# Antibody Fv substitutions at an acyl carrier protein surface

The target, a Streptomyces acyl carrier protein, posed a problem of mixed chemistry. Its site interleaved hydrophobic side chains with many acidic ones, so a binder had to cover nonpolar surface without burying unpaired charges.

Target sequence: MAAVASEDEGVPLTEAEEELVQRAWDLIAAALERDPKDLALENRLVEDLGCDDVALANISSALEMELDVDGVYEDIEDWETVDDVLESVLYYAEADDSDADTPTTA

Starting Fv: VH: EVQLVESGGGLVQPGGSLRLSCAASGFTFSDYWMHWVRQAPGKGLEWVASIDPDDGSTSYADSVKGRFTISADTSKNTAYLQMNSLRAEDTAVYYCARDRDQNKYFIAAFAYWGQGTLVTVSS VL: DIQMTQSPSSLSASVGDRVTITCRASQSIFYFLAWYQQKPGKAPKLLIYSAAKLQSGVPSRFSGSRSGTDFTLTISSLQPEDFATYYCQQGQGTYSPITFGQGTKVEIK

A model of the two together, with the target as the first chain:
């Protein structure tokens, strides 16, 4: 079981984190040239959505650029599903925020 | 206030058909996904079908694919469930439900429910 | 195909007790989990959405939490009106199947 960014030990996602997740969903769909309604958490990036290495790199680049989140690229080889991508976005959004102070969203 | 009222339930023989209606009011109908959820006597909740009234996108449980059709008429603020080739195991109270939030594509949380309509398929 | 395993299937408790109900997803569902309360002859009532967010109008004694694929509904001090059946639910309401746990009946001791 991965204990990753924003893991909820009883703390709900903030409004900012929910907005970030919504924006990430839209960016994944756009990078894949798909309707956001056609994505599901369990869609496998390679097997179900047809991603190759270039597509995965494009997704990470879009997320980092548009969401102003660093480090998502580091997780690409661990991505199997859409869910994995969202978990990465939350993790690195919190990691970026922790440079200033200790966040409590964990 | 948000209201959902189901109708169209009744007794039907196996192989028969029924059409359920869910009349909606108190919100902008096309902004929210609508769902049908059923509950057999003494059993738990089972999702049946969903529709986005804005563009007509639909989704169905495997147990009803090919037999049930969900639809929506935005001019009447009404969702429908056309049930064909009914089986005894389709006997249940059928609820319509609306999502809590509009324009979300990653969580269904059913904040509003009708009172349900009973469908009995008797062999 | 995501299965929701809810436990226990029933429990007996007294007014004032702390009650905990768990749901385990067969794979990660992120935070996309809701909890419902249902009383006999009534439609379900949404209690918790997004794993831990309290629906408007729901008493603060209800709370939800997530640890990986394990989700918990807690009633901090059980009240007479809380005797009911509780369901967890996952799904996106799009092309993914929506699934409910099998329910947990909370009965008066």
């Amino acid at each position: 079981m991965a204990a990753v960014a924003s893991e909820d030990e009883g703390v709900p996602l903030t409004e900012a984190e929910e907005e970030l997740v919504q924006r990430a969903w839209d960016l994944i769909a756009a990078a894949l040239e798909r309707d956001p309604k056609d994505l599901a958490l369990e869609n496998r990036l390679v097997e179900d959505l047809g991603c190759d290495d270039v597509a995965l790199a494009n997704i990470s680049s879009a997320l980092e650029m548009e969401l102003d989140v660093d480090g998502v690229y580091e997780d690409i080889e661990d991505w199997e599903t859409v869910d994995d991508v969202l978990e990465s976005v939350l993790y690195y959004a919190e990691a970026d925020d922790s440079d200033a102070d200790t966040p409590t969203t964990a | 206030e948000v209201q959902l009222v189901e109708s169209g339930g009744g007794l039907v023989q196996p192989g028969g058909s029924l059409r359920l209606s869910c009349a909606a009011s108190g919100f902008t109908f096309s902004d929210y996904w609508m769902h049908w959820v059923r509950q057999a006597p003494g059993k738990g909740l089972e999702w049946v079908a969903s529709i986005d009234p804005d563009d007509g996108s639909t989704s169905y449980a495997d147990s009803v694919k090919g037999r049930f059709t969900i639809s929506a008429d935005t001019s009447k603020n009404t969702a429908y469930l056309q049930m064909n080739s009914l089986r005894a195991e389709d006997t249940a109270v059928y609820y319509c439900a609306r999502d809590r939030d509009q324009n979300k594509y990653f969580i269904a949380a059913f904040a509003y429910w009708g009172q349900g309509t009973l469908v009995t398929v008797s062999s | 195909d995501i299965q929701m395993t809810q436990s226990p299937s029933s429990l007996s408790a007294s007014v004032g007790d702390r009650v905990t109900i768990t749901c385990r997803a067969s794979q990660s569902i992120f935070y996309f989990l809701a909890w419902y309360q249902q009383k006999p002859g009534k439609a379900p009532k949404l209690l918790i959405y997004s794993a831990a967010k309290l629906q408007s109008g729901v008493p603060s004694r209800f709370s939800g939490s997530r640890s990986g694929t394990d989700f918990t509904l807690t009633i901090s001090s059980l009240q007479p009106e809380d005797f009911a059946t509780y369901y967890c639910q996952q799904g996106q309401g799009t092309y993914s199947p929506i699934t409910f746990g099998q329910g947990t009946k909370v009965e008066i001791k």

All structures and binding effects were computed, not measured. Binder residues carry the prefix H: (heavy) or L: (light), and target residues carry none. Numbering is sequential along each chain.

## 1. H:N103Y/L:F30R

H:Asn103 grazed Gln22, while L:Phe30 lay against Val21, Leu41, Leu86, Glu87 and Leu90. The variant was predicted to bind far less tightly than the starting design. No reliable complex emerged, possibly because a charge had entered a largely hydrophobic patch.

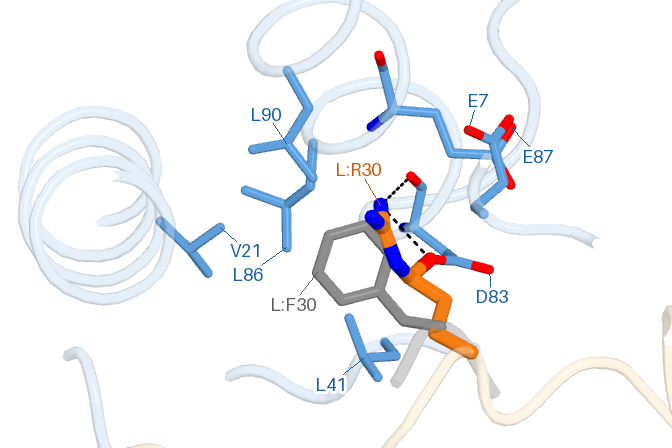
L:F30R is shown near Val21, Leu41 and Leu86, with the old side chain gray, the new one orange and target residues blue. Dashes in these pictures mark polar contacts in a single prediction; some don't hold up in repeat predictions, and the text doesn't count them.

## 2. H:K104P/L:Y95N

H:Lys104 brushed Gln22, and L:Tyr95 rested on Asp38. With both substitutions in place, the binder outperformed the starting design in prediction and became the current lead. L:Asn95 kept the Asp38 contact and hydrogen-bonded to its backbone. H:Pro104 made no persistent contact but may have stiffened its loop; either change could have been responsible.

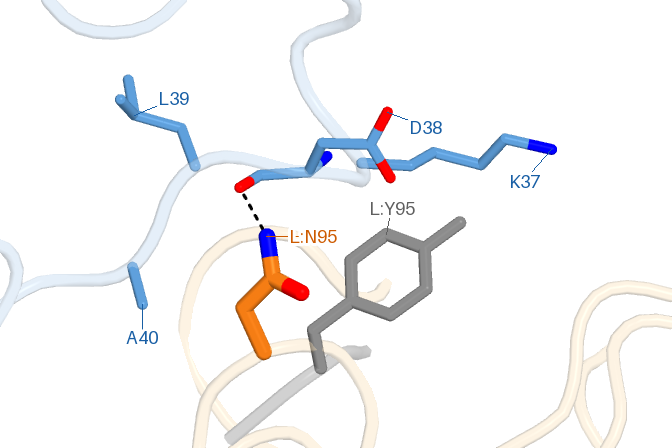
L:Y95N is shown beside Lys37 and Asp38.

## 3. L:F30Y/L:F32G/L:K53Y

L:Phe30 covered the hydrophobic patch, L:Phe32 touched Leu41, and L:Lys53 bonded to Glu18 and the Leu13 backbone. Predicted binding trailed far behind that of the current lead, with no dependable pose. A buried hydroxyl, a loop loosened by glycine and a lost salt bridge were all plausible causes.

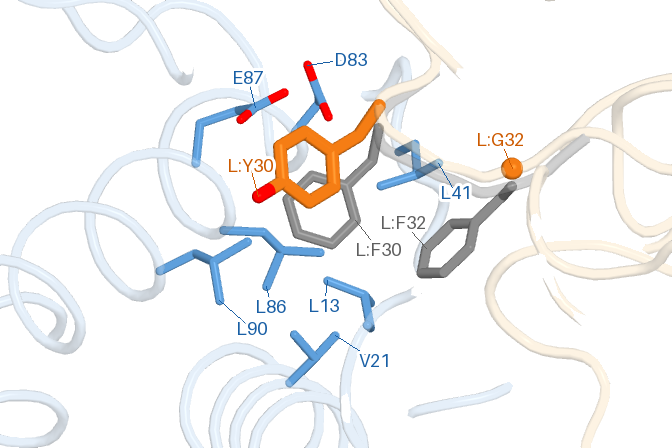
L:F30Y/L:F32G is overlaid on the earlier pose near Val21, Leu41 and Leu86.

## 4. L:I29S/L:F32I

L:Ile29 lightly touched Leu41 and Asp83, and L:Phe32 leaned on Leu41. When these substitutions were introduced, computed binding declined sharply, and the Fv could not be placed reliably. Serine may have removed internal support for the loop, or branched isoleucine may have fitted poorly.

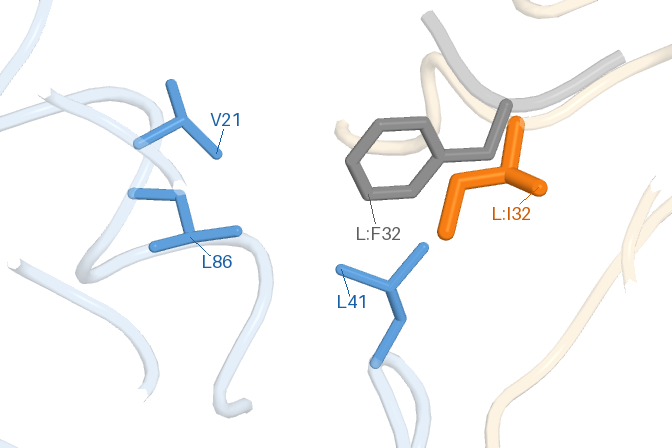
L:F32I is overlaid on the earlier pose near Val21, Leu41 and Leu86.

## 5. L:S28K/L:F30R

L:Ser28 hydrogen-bonded to Asp83, beside the patch under L:Phe30. The prediction was greatly reduced binding, without a settled pose. Positive charges near Asp83 and Glu87 apparently could not replace the original hydrogen bond and aromatic packing.

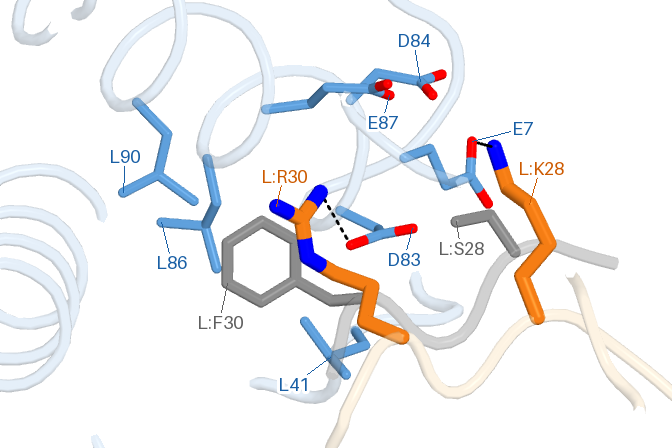
L:S28K/L:F30R is shown near Asp83, Leu86 and Glu87.

## 6. H:F106I/L:K53R

H:Phe106 contacted Val21, Gln22 and Trp25, while L:Lys53 held Glu18 and the Leu13 backbone. The variant was expected to bind about as tightly as the current lead and was not retained. H:Ile106 lost Val21, and L:Arg53 moved to pair with Glu15. New contacts, including hydrogen bonds from H:Tyr105 to Gln22 and Asp26, may have offset the losses.

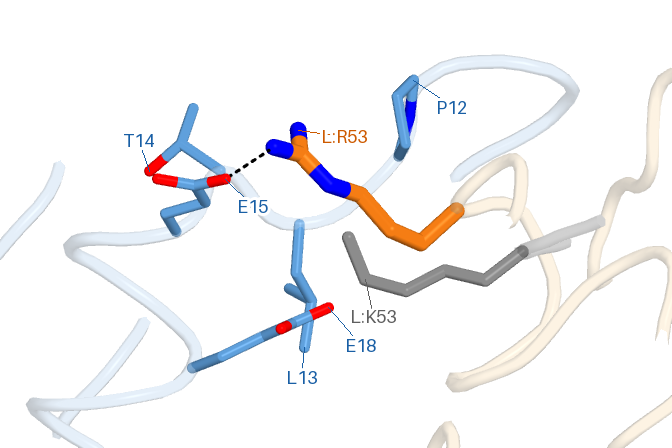
L:K53R is shown near Leu13, Glu15 and Glu18.

## 7. H:Y105F/L:Y31F/L:N95G

H:Tyr105 lay against Gln22, Trp25, Pro36 and Lys37, L:Tyr31 against Leu13 and Leu90, and L:Asn95 against Asp38. With these substitutions, the modelled binder greatly underperformed the current lead. Its position was uncertain, but removing two hydroxyls and an amide may have cost polar interactions.

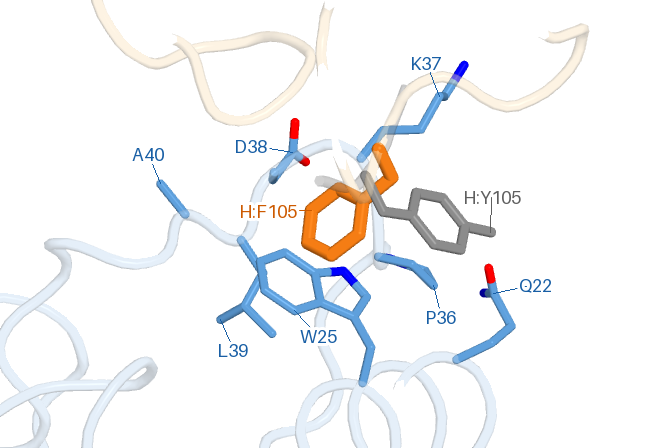
H:Y105F is overlaid on the earlier pose near Gln22, Trp25 and Pro36.

## 8. L:S28A/L:Y31E

L:Ser28 bonded to Asp83, and L:Tyr31 covered Leu13 and Leu90. Predicted binding fell far short of the current lead's, and no credible complex resulted. Alanine could not keep the side-chain hydrogen bond, and glutamate probably suited neither the leucines nor their acidic surroundings.

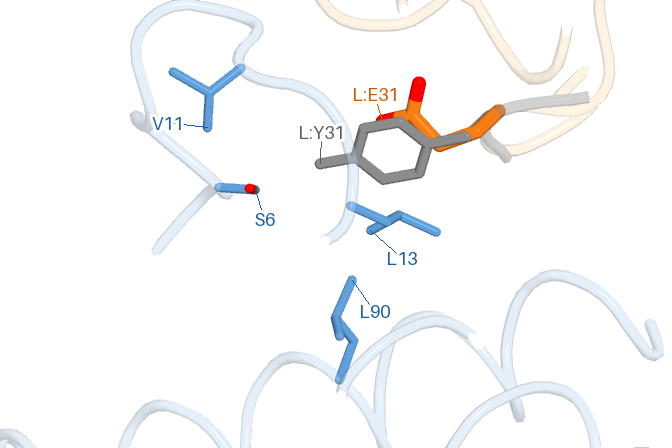
L:Y31E is overlaid on the earlier pose near Leu13 and Leu90.

## 9. H:F106P/L:F32A

H:Phe106 rested on Val21, Gln22 and Trp25, and L:Phe32 on Leu41. When both rings were replaced, predicted binding improved greatly, and the variant became the current lead. H:Pro106 retained Val21 and Trp25, whereas L:Ala32 only grazed Leu41. H:Trp33 and L:Thr94 gained contact with Lys37, while H:Tyr105 lost Gln22. The smaller pair may have let the loops settle more favorably.

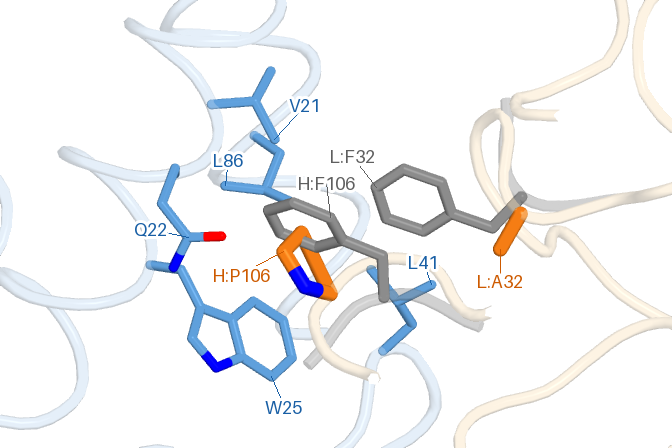
H:F106P/L:F32A is shown near Val21, Trp25 and Leu41.

## 10. H:D52Q/L:Q27Y/L:A32I

H:Asp52 formed a salt bridge with Lys37, while L:Gln27 and L:Ala32 scarcely reached Glu42 and Leu41, respectively. The calculation indicated much weaker binding. L:Tyr27 and L:Ile32 made fuller contact with those neighbors, but H:Gln52 disengaged. The added packing apparently did not repay the lost charge pair.

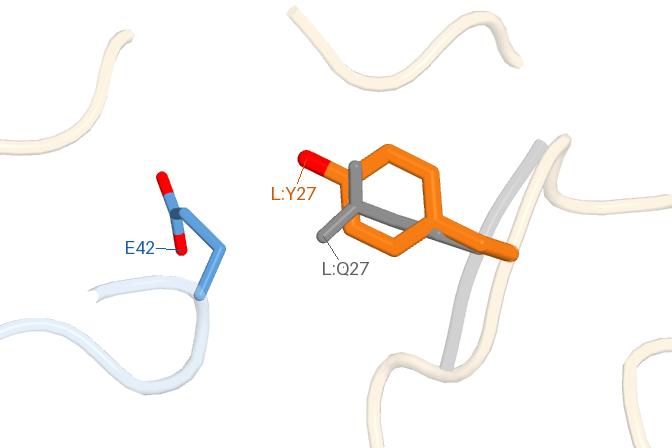
L:Q27Y is shown beside Glu42.

## 11. H:Y105D/H:P106L

H:Tyr105 contacted Trp25, Pro36 and Lys37, and H:Pro106 contacted Val21 and Trp25. The variant was predicted to bind far less tightly than the current lead. H:Leu106 kept both partners, but H:Asp105 made no lasting contact, and L:Thr94 lost a hydrogen bond to the Lys37 backbone. Losing the aromatic surface probably contributed.

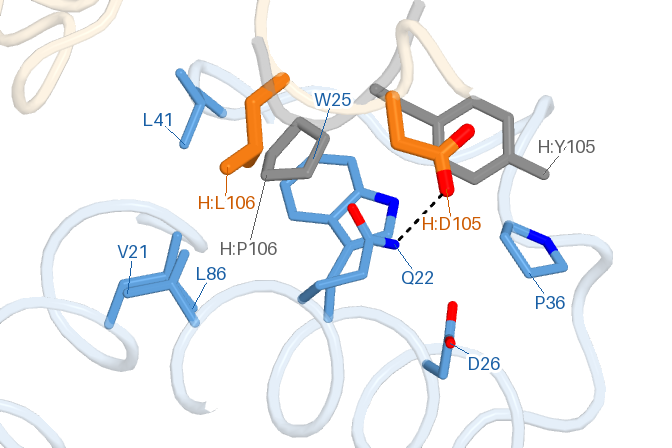
H:Y105D/H:P106L is shown near Val21, Trp25 and Pro36.

## 12. H:Q102E/H:N103R/L:G91S

None of the three original residues touched the target consistently. With the substitutions in place, the binder was predicted to outperform the current lead, which it replaced. H:Arg103 formed a salt bridge with Asp26 and hydrogen-bonded to Gln22, which also bonded to the H:Tyr105 backbone. H:Glu102 stayed unengaged, and L:Ser91 grazed Leu41. Arginine's reach and charge offered a likely explanation, although it was not tested alone.

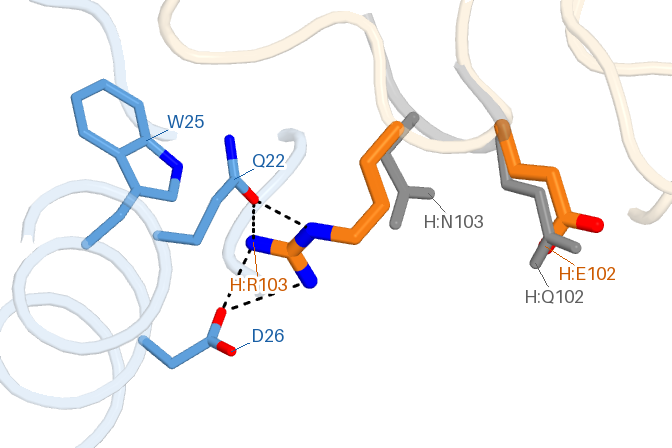
H:Q102E/H:N103R is shown near Gln22, Trp25 and Asp26.

## 13. L:Y31K/L:Y49Q/L:K53R

L:Tyr31 lay on Leu13, framework residue L:Tyr49 brushed Glu18, and L:Lys53 bonded to both target residues. Computed binding trailed that of the current lead. Yet L:Lys31 paired with Asp8, L:Arg53 paired with Glu15 and Glu18, and L:Gln49 hydrogen-bonded to Glu18. These gains may not have covered the cost of desolvation and the lost bonds from L:Lys53 to Leu13 and H:Tyr105 to Gln22.

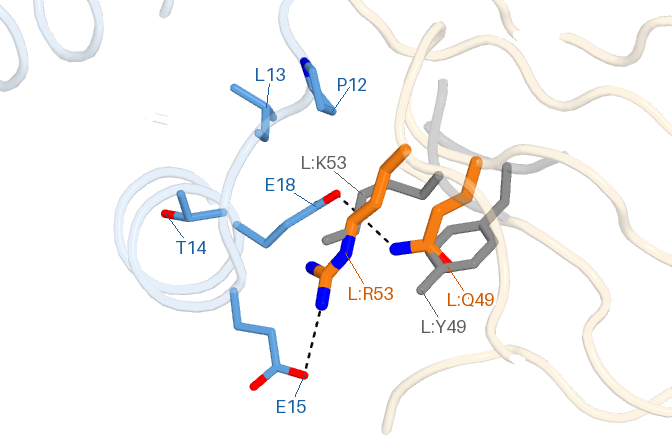
L:Y49Q/L:K53R is shown near Leu13, Glu15 and Glu18.

## 14. H:D52F/L:A52P/L:G93I

H:Asp52 paired with Lys37, L:Ala52 touched Pro12, and L:Gly93 skimmed Leu39 and Ala40. When all three were replaced, predicted binding declined steeply. L:Pro52 spread across Gly10, Val11 and Pro12, but H:Phe52 found no stable partner, L:Ile93 hardly reached Lys37, and hydrogen bonds to Gln22 disappeared. The polar losses probably outweighed the new contacts.

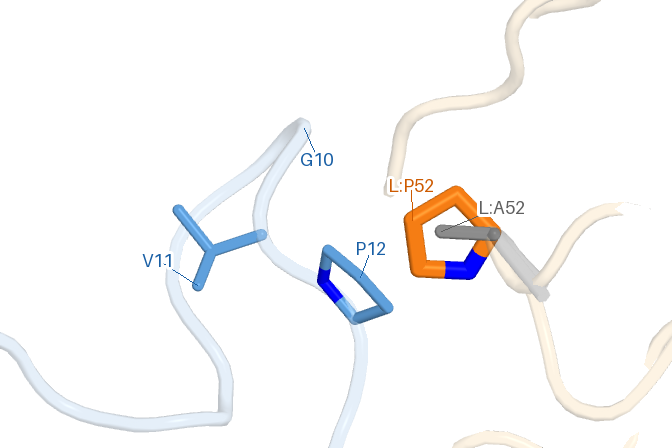
L:A52P is shown beside Gly10, Val11 and Pro12.

## 15. L:F30V/L:Y31W/L:Q92D

L:Phe30 filled the hydrophobic patch, L:Tyr31 touched Leu13, and L:Gln92 lay along Leu41 and Glu42. The prediction was a large loss of binding, with no trustworthy pose. Valine may have been too small, tryptophan too bulky, or aspartate repelled by Glu42.

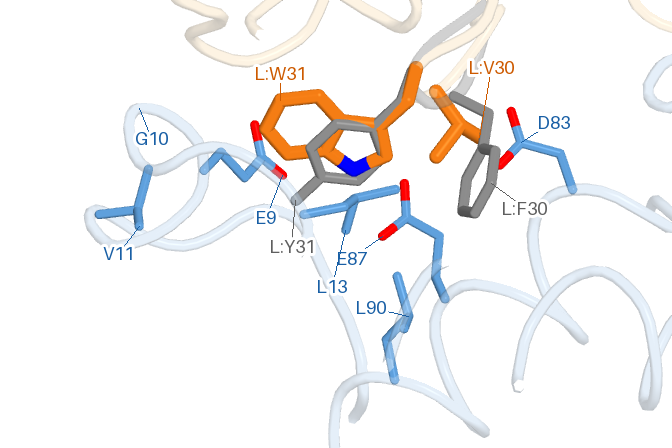
L:F30V/L:Y31W is overlaid on the earlier pose near Leu13, Glu87 and Leu90.

## 16. H:R103Y/L:F30L/L:G93L

H:Arg103 engaged Gln22 and Asp26, L:Phe30 occupied its patch, and L:Gly93 sat near Leu39 and Ala40. The variant was expected to bind far less tightly than the current lead. Its placement was unresolved, but tyrosine could not keep the salt bridge, and either leucine may have fitted poorly.

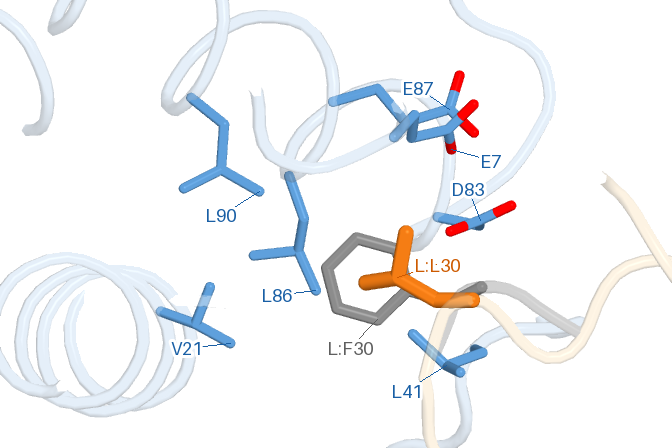
L:F30L is shown near Val21, Leu41 and Leu86.

## 17. L:Y49H/L:G93D

L:Tyr49 made marginal contact with Glu18, as did L:Gly93 with Leu39 and Ala40. With both substitutions, the modelled binder greatly underperformed the current lead. The new side chains remained peripheral, and L:Thr94 lost its bond to the Lys37 backbone. Contacts explained little of so large an effect, although the loop may have needed glycine's flexibility.

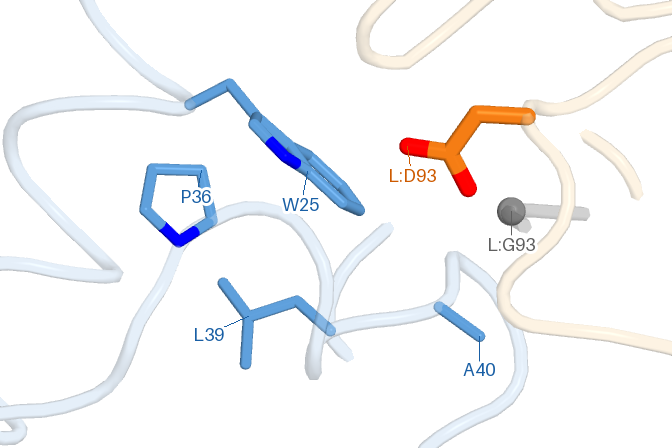
L:G93D is shown near Leu39 and Ala40.

## 18. H:P106F/H:A108L/L:N95K

H:Pro106 contacted Val21, Trp25, Leu41 and Leu86, H:Ala108 had no regular partner, and L:Asn95 touched Asp38. Predicted binding resembled that of the current lead, which was kept. H:Phe106 covered the same residues as proline, and H:Leu108 remained unengaged. A salt bridge from L:Lys95 to Asp38 and a hydrogen bond from H:Tyr105 to Asp26 may have balanced the loss of H:Arg103's bonds.

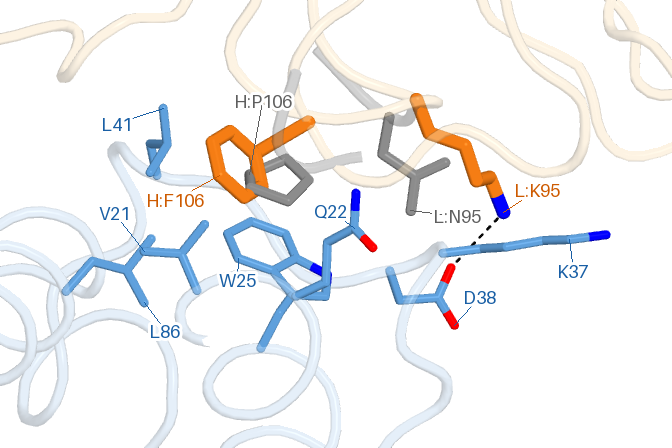
H:P106F/L:N95K is shown near Val21, Trp25 and Asp38.

## The best design and what the predictions favored

Variant 12 was the best design, with far better predicted binding than the start. It carried H:Q102E/H:N103R/H:K104P/H:F106P and L:F32A/L:G91S/L:Y95N.

Final Fv: VH: EVQLVESGGGLVQPGGSLRLSCAASGFTFSDYWMHWVRQAPGKGLEWVASIDPDDGSTSYADSVKGRFTISADTSKNTAYLQMNSLRAEDTAVYYCARDRDERPYPIAAFAYWGQGTLVTVSS VL: DIQMTQSPSSLSASVGDRVTITCRASQSIFYALAWYQQKPGKAPKLLIYSAAKLQSGVPSRFSGSRSGTDFTLTISSLQPEDFATYYCQQSQGTNSPITFGQGTKVEIK

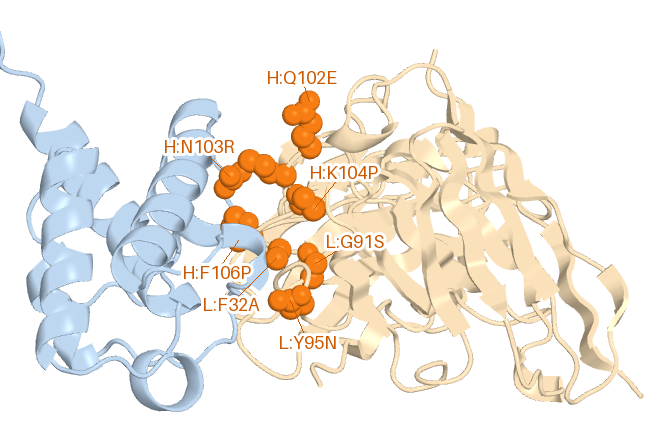
The final complex is shown with the target pale blue, the binder pale orange and side chains that differ from the start as orange spheres.

Because substitutions always came in groups, preferences at single positions remained inferences. The predictions favored three aromatic anchors: L:Phe30 on the patch around Leu86, L:Tyr31 on Leu13, and H:Tyr105 on Trp25 and Pro36. Position H:106 accepted proline, phenylalanine or isoleucine against Trp25, and the largest gain came when proline there accompanied alanine at L:32.

Around this core, they favored well-placed polar partners: H:Asp52 and the unvaried H:Asp55 for Lys37, H:Arg103 for Gln22 and Asp26, L:Lys53 for Glu18 and the Leu13 backbone, L:Ser28 for Asp83, and asparagine or lysine at L:95 for Asp38. They disfavored every variant that replaced L:Phe30, H:Tyr105 or H:Asp52, enlarged L:Gly93, or put isoleucine at L:32. Despite the target's acidity, they did not reward trading an aromatic anchor for positive charge.